Tuning a minibinder against a SnoaL-like domain-containing protein

The target, a SnoaL-like domain-containing protein from Pseudomonadota: MGRVGAVHSQSPQAVVHAQLDAYNAKDIDALLATYAPDAEQYTLHGERLAQGHAQLRERFLTRFAEPDLHARLLSRTVLGSTAVDAELITRNFPEGPGTVEMLCIYEVVEGRIWRASFAIGQKRPGTPPPAG

The starting design, a 79-residue minibinder: MRRLSPEELERRFAIARIELRRAVRLARRRNSPDERDLRRLLRRFRRAARQGRKRAWYDEAYALLGAFAEYLEKYGGYR

The two are predicted to dock like this:
Amino acid sequence: MGRVGAVHSQSPQAVVHAQLDAYNAKDIDALLATYAPDAEQYTLHGERLAQGHAQLRERFLTRFAEPDLHARLLSRTVLGSTAVDAELITRNFPEGPGTVEMLCIYEVVEGRIWRASFAIGQKRPGTPPPAG
Amino acid sequence: MRRLSPEELERRFAIARIELRRAVRLARRRNSPDERDLRRLLRRFRRAARQGRKRAWYDEAYALLGAFAEYLEKYGGYR
């Protein structure tokens, strides 16, 4: 039973990093697998952005339609079952290419994200530099 | 700014319309005075989408995308 048990006991660090890798690969199935079936996404102010895999899928696929989408991890802090990522995200904004800072708070239960909360930081116009 | 191909402009316009609907919902939840302006902008997006592609449409699409971009700090751009 080699690696079977590790799936259910994955640390918050491992789950959240898998989420980032799937996001950057635009791998919708791998991405949704890191989220609990009833997971929710929120703004920092508590407004719900998505509830459940169907709505998560719709939101992620909208973002994945952006050809230059890429989330560069700036830092990660893990406190118990909570992971907090600071990211610099390359976007194809309506007005043109640019970047936006994002604070991402992930709450992990039983090896899956059950709640994610996002705070938008500074947005900057311009062609993003090559991935570092 | 790099000029977009017609296909890419259409893709951004379609995505922005989806995002704008979400922004309207968020503005309503916040009881924001911006909701009225966002709803007007959404009507302009929908009207432009129905008119189809002409040369004048491309200028209008750019203008509408620019107008929506001013609301992204408050209502959009989430991961």

The site has three parts. The binder's first helix lies along a largely polar surface that includes target Glu47, Glu58, Arg59, Thr62 and Arg63. Its third helix rests on a target loop around Phe93 and Pro94. Its tail, Tyr78 and Arg79, reaches target strands carrying Glu87, Phe118 and Ile120.

Nothing here is measured in a lab: both the structures and the outcomes are computed predictions. Each mutant is made from the current lead, the best design so far.

1. What does F68Q do? Binder Phe68, in the third helix, rests against target Pro94. Result: the mutant is predicted to bind worse. Gln68 finds no lasting partner, and binder Leu72 loses touch with target Pro94 and Lys123. Aromatic rings stack well on proline, and a flexible, polar amide is probably a poor substitute.

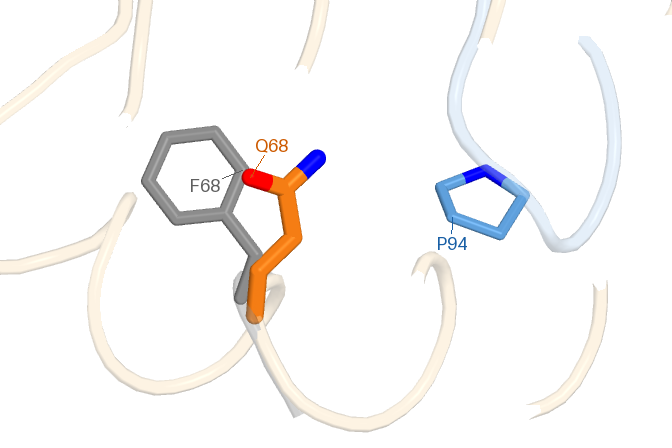
F68Q beside target Pro94, with the old side chain in gray, the new one in orange and the target in blue. The close-ups each come from a single predicted structure, whose polar contacts are dashed; some don't hold up in repeat predictions, and the text doesn't count them.

2. What if the tail takes Y78W and R79N? Binder Tyr78 nestles against target Thr43, Leu49, Phe118 and Ile120. Binder Arg79 forms a salt bridge with target Glu87 and hydrogen bonds with target Gln19 and Tyr106. Result: predicted binding is far worse, and the binder cannot be placed reliably. Asparagine lacks arginine's reach and charge, and tryptophan may be too bulky, but either change could be responsible.

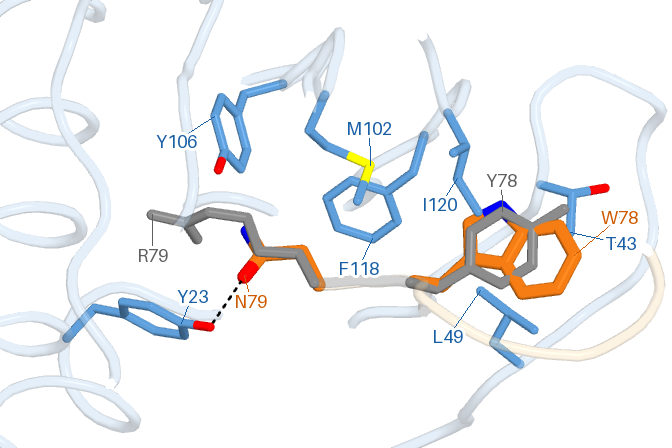
Y78W and R79N among target Tyr23, Thr43, Leu49, Tyr106, Phe118 and Ile120.

3. How do E19Q and F68Y fare together? Binder Glu19, in the first helix, makes a salt bridge with target Arg63, while binder Phe68 touches target Pro94. Result: this mutant is predicted to bind better and becomes the current lead, carrying both changes forward. Gln19 hydrogen-bonds to target Glu66 and the backbone of Asn92, Tyr68 keeps a ring on Pro94, and binder Ile15 shifts from target Ala65 to Pro67 and Asn92. An amide can donate hydrogen bonds where a carboxylate cannot, which may help, though neither change is tested alone.

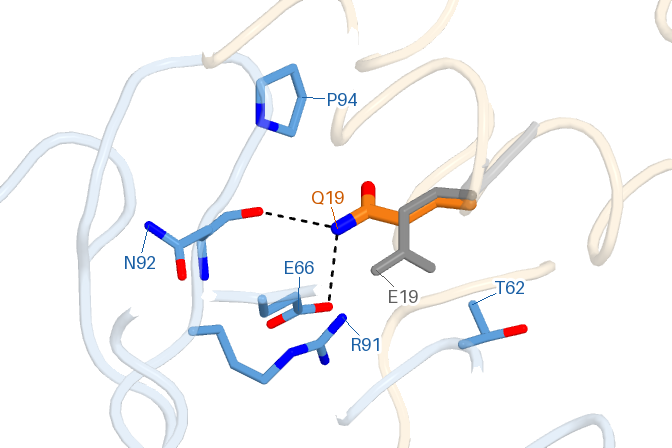
E19Q near target Glu66, Arg91 and Asn92, with the old binder laid onto the new pose.

4. What comes of L65F with G77L? Binder Leu65, in the third helix, leans on target Pro94, and Gly77 in the tail only grazes target Arg63, Arg91, Met102 and Ile120. Result: the mutant is predicted to bind far worse. Phe65 still meets Pro94, while Leu77 touches target Phe93 and Lys123 and bonds through its backbone to Arg91. However, binder Arg12, Gln19 and Ala69 lose contacts with the target loop from Asn92 to Gly96. The added bulk may unseat the binder there.

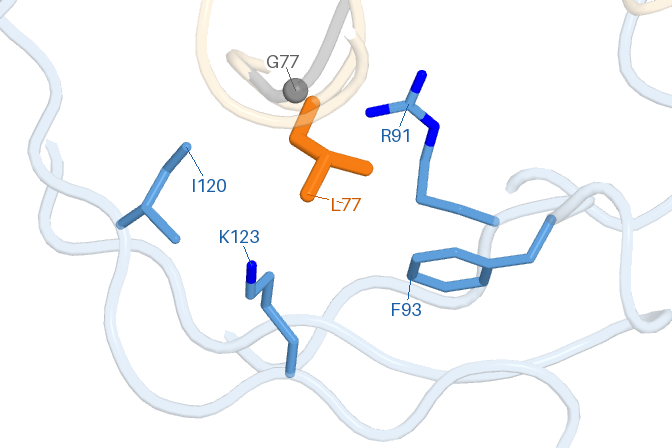
G77L with target Arg91, Phe93, Ile120 and Lys123.

5. What about I18H and Q19S in the first helix? Binder Ile18 sits against target Thr62 and Ala65, and binder Gln19 bonds to target Glu66 and Asn92. Result: far worse binding is predicted, with no dependable pose. Serine may be too short to span those partners, or histidine may fit poorly where a nonpolar side chain sat.

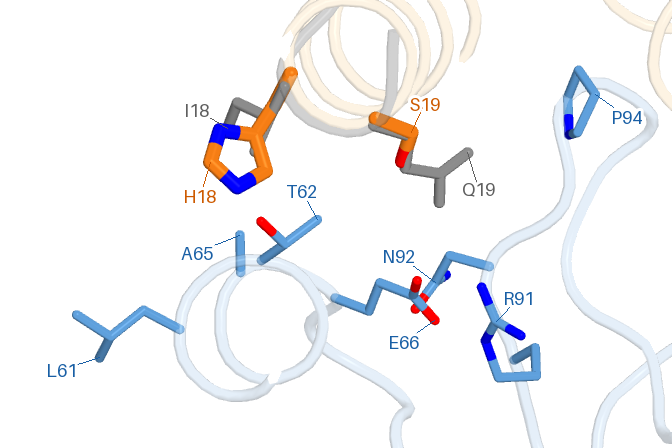
I18H and Q19S, laid onto the earlier pose, near target Thr62, Ala65, Glu66 and Asn92.

6. How does R12M play out? Binder Arg12, in the first helix, hydrogen-bonds to the backbone of target Glu95 and lies against Gly96. Result: the mutant is predicted to bind far worse, and its placement is uncertain. Methionine is long but cannot donate that hydrogen bond, which probably helps hold the helix to the target loop.

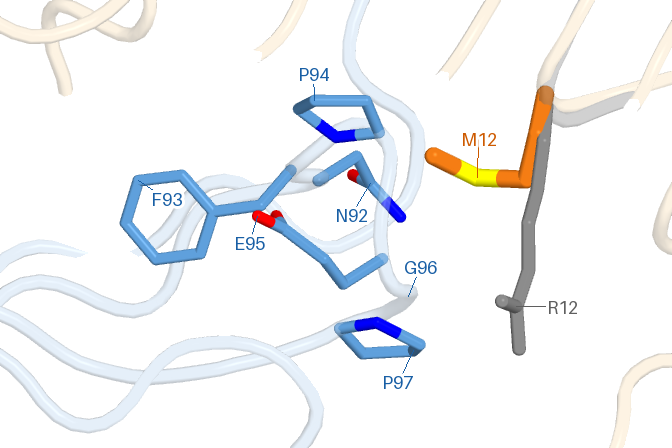
R12M, laid onto the earlier pose, beside the target loop from Asn92 to Pro97.

7. What follows from D59Y? Binder Asp59, in the third helix, has no consistent contact with the target. Result: predicted binding is far worse, and no trustworthy complex emerges. The contacts do not explain this, although an effect on the binder's own fold is possible.

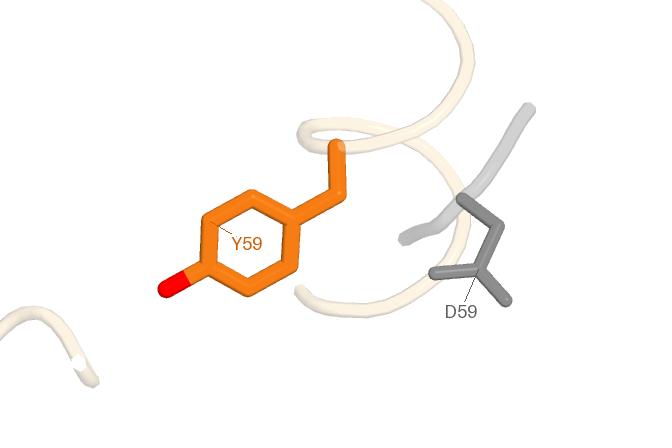
D59Y, with no target residue near enough to draw.

8. What happens with R11Y and R29L? In the first helix, binder Arg11 just brushes target Pro67, while Arg29 touches target Gln55 and forms a salt bridge with Glu58. Result: the mutant is predicted to bind far worse and has no settled pose. Losing the salt bridge is a plausible cause, but R11Y may contribute.

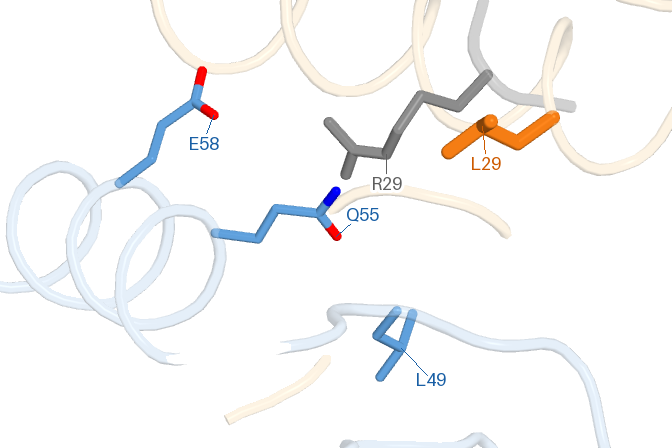
R29L with target Leu49, Gln55 and Glu58.

9. How about R25M with L72P? Binder Arg25, in the first helix, pairs with target Glu58, and binder Leu72, in the third, contacts target Phe93. Result: binding is predicted to be far worse, leaving the binder's position unclear. Methionine gives up the charge and proline tends to break helices, so either could do the damage.

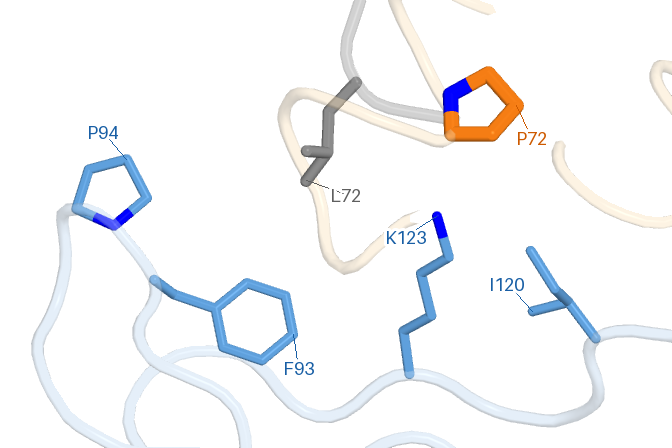
L72P near target Phe93, Pro94, Ile120 and Lys123.

10. What is the effect of Q19N? Binder Gln19 links target Glu66 and the Asn92 backbone, and asparagine offers the same amide on a chain one carbon shorter. Result: this mutant is predicted to bind far worse. Asn19 bonds to target Arg63 instead, and contacts shift along the helix, with binder Ile18 losing target Ala65. The amide apparently needs glutamine's reach.

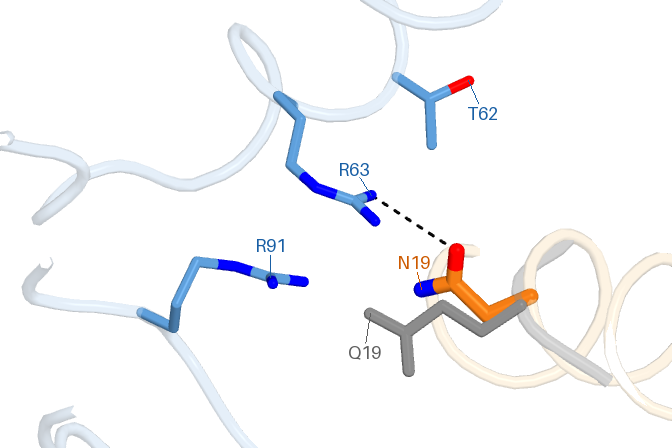
Q19N near target Thr62, Arg63 and Arg91, with the old binder laid onto the new pose.

11. What do R11W and R22K bring? Binder Arg11 skims target Pro67. Further along the helix, binder Arg22 pairs with target Glu58, bonds to the Leu49 backbone and touches Thr62 and the like-charged Arg59. Result: the prediction is far worse binding, without a reliable pose. Lysine keeps the positive charge but is a less versatile hydrogen bonder, which may matter, as may the bulky tryptophan.

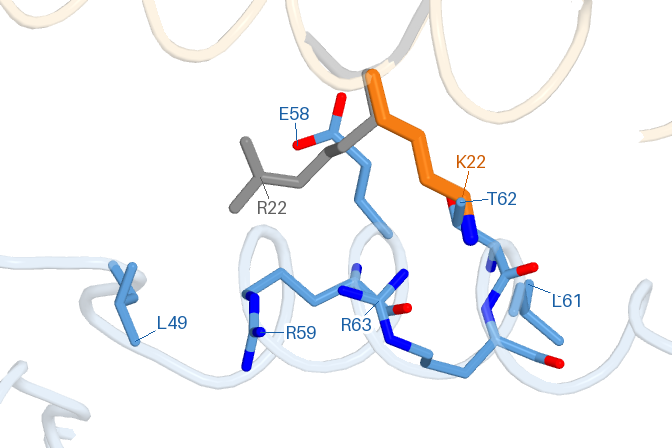
R22K, laid onto the earlier pose, among target Leu49, Glu58, Arg59 and Thr62.

12. Where does A69Y take the design? Binder Ala69, in the third helix, sets its methyl group against target Pro94. Result: the mutant is predicted to bind far worse and cannot be positioned with confidence. There is probably too little room for a ring so close to the loop.

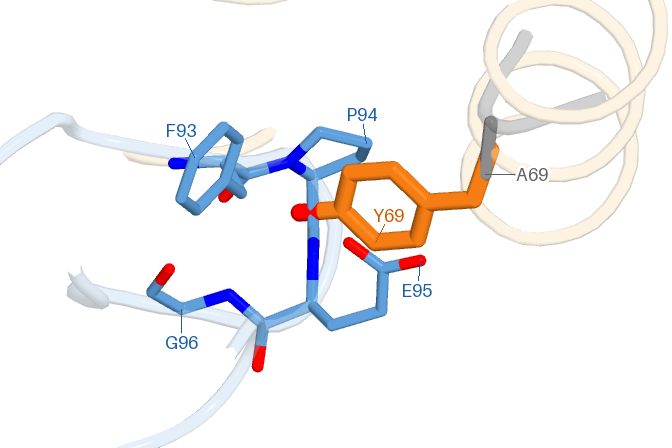
A69Y, laid onto the earlier pose, beside target Phe93, Pro94, Glu95 and Gly96.

13. What if R11M is paired with Q19I? Binder Arg11 makes glancing contact with target Pro67, and binder Gln19 bonds to target Glu66 and Asn92. Result: predicted binding is far worse, with no clear arrangement of the two proteins. Isoleucine's side chain cannot form those bonds, a likely cause, though R11M cannot be ruled out.

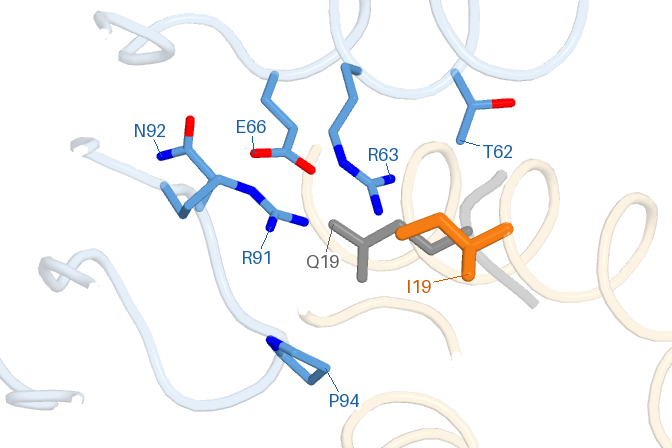
Q19I with target Thr62, Arg63, Glu66 and Asn92.

14. How does the design respond to R79M? Binder Arg79 pairs with target Glu87, bonds to target Gln19 and Tyr106, and lies against Tyr23, Ile89 and Phe118. Result: it is predicted to bind far worse, and no convincing pose remains. Methionine could suit the nonpolar neighbors, so the loss suggests that arginine's charged, hydrogen-bonding tip is needed.

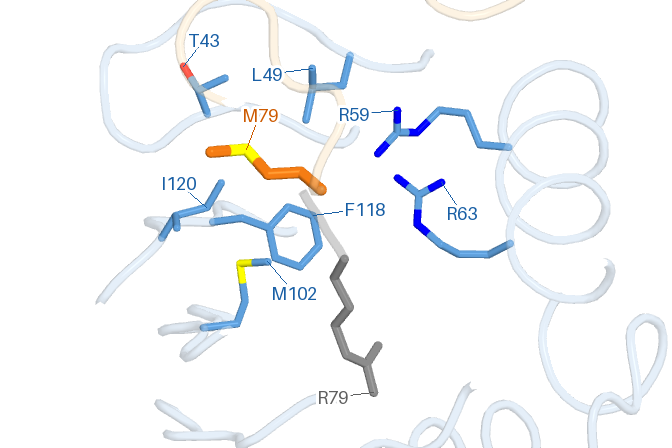
R79M among target Arg59, Arg63, Met102, Phe118 and Ile120.

15. What does R25K do? Binder Arg25 forms a salt bridge with target Glu58. Result: the mutant is predicted to bind about as well, and the current lead stays. Lys25 makes the same salt bridge, so a positive charge on a long side chain seems sufficient.

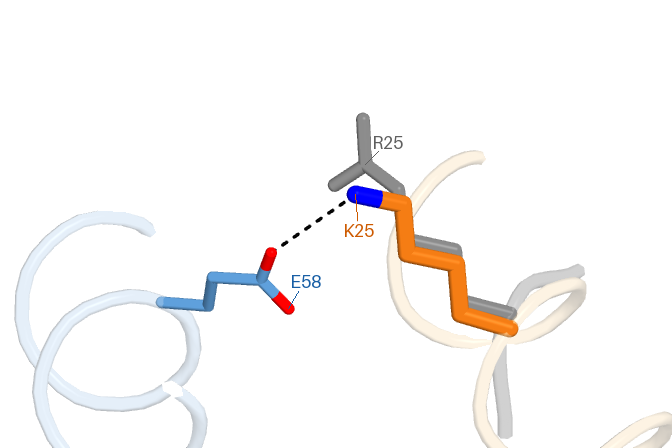
R25K beside target Glu58.

16. What happens with R22S? Binder Arg22 contacts target Leu49, Glu58 and Thr62, as well as the positively charged Arg59. Result: the mutant is predicted to bind far better and becomes the current lead. Ser22 hydrogen-bonds to Glu58 and still touches Thr62. Binder Arg25 now also presses against Glu58 and binder Arg29 gains a hydrogen bond to target Gln55, though the Tyr78 backbone loses its bond to target Arg59. Removing bulk and positive charge beside Arg59 probably lets the helix settle, a relief that lysine would not fully offer.

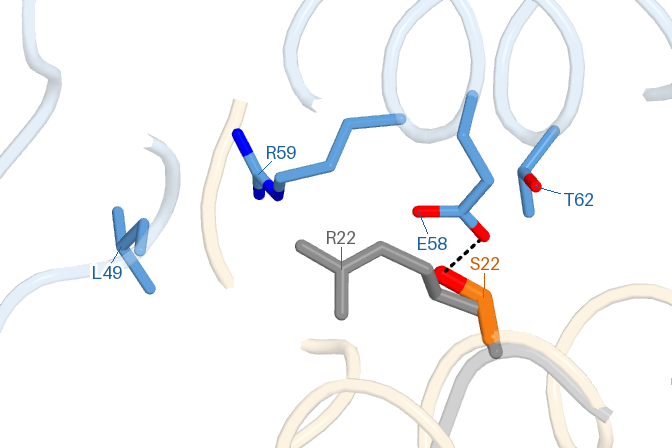
R22S with target Leu49, Glu58, Arg59 and Thr62.

The best design overall carries E19Q, R22S and F68Y, and is predicted to bind far better than the start.

Its sequence: MRRLSPEELERRFAIARIQLRSAVRLARRRNSPDERDLRRLLRRFRRAARQGRKRAWYDEAYALLGAYAEYLEKYGGYR

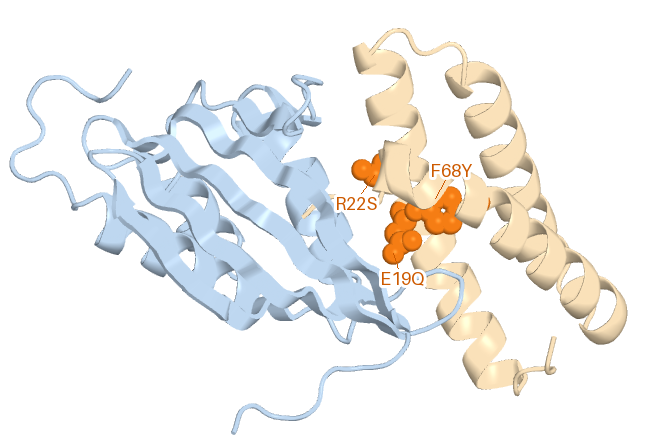
The final complex, with the target in pale blue, the binder in pale orange and the side chains that differ from the start as orange spheres.

So what does this target want? Along the binder's first helix, the predictions favor closely matched polar groups: arginine at 12 for the target Glu95 backbone, glutamine at 19 to reach Glu66 and Asn92, and a small, neutral serine at 22 beside Arg59. Positive side chains at binder positions 25, 29 and 30 meet target Glu58 and Glu47, with either lysine or arginine serving at 25. Binder Ile15, Ile18 and Leu26 add nonpolar contact.

On the third helix, the predictions favor an aromatic ring at 68 and a small residue at 69, flanked by Leu65 and Leu72, to cradle target Phe93 and Pro94. In the tail, they favor keeping Tyr78 against the largely nonpolar strand surface and Arg79 paired with target Glu87.

They argue against a large positive residue at binder position 22, a shorter amide at 19, bulk at 69, nonpolar replacements at 12 or 79, and tyrosine at 59 despite its distance from the target. Proline at 72 and larger residues at 65, 77 or 78 also look risky, though that evidence comes only from paired changes.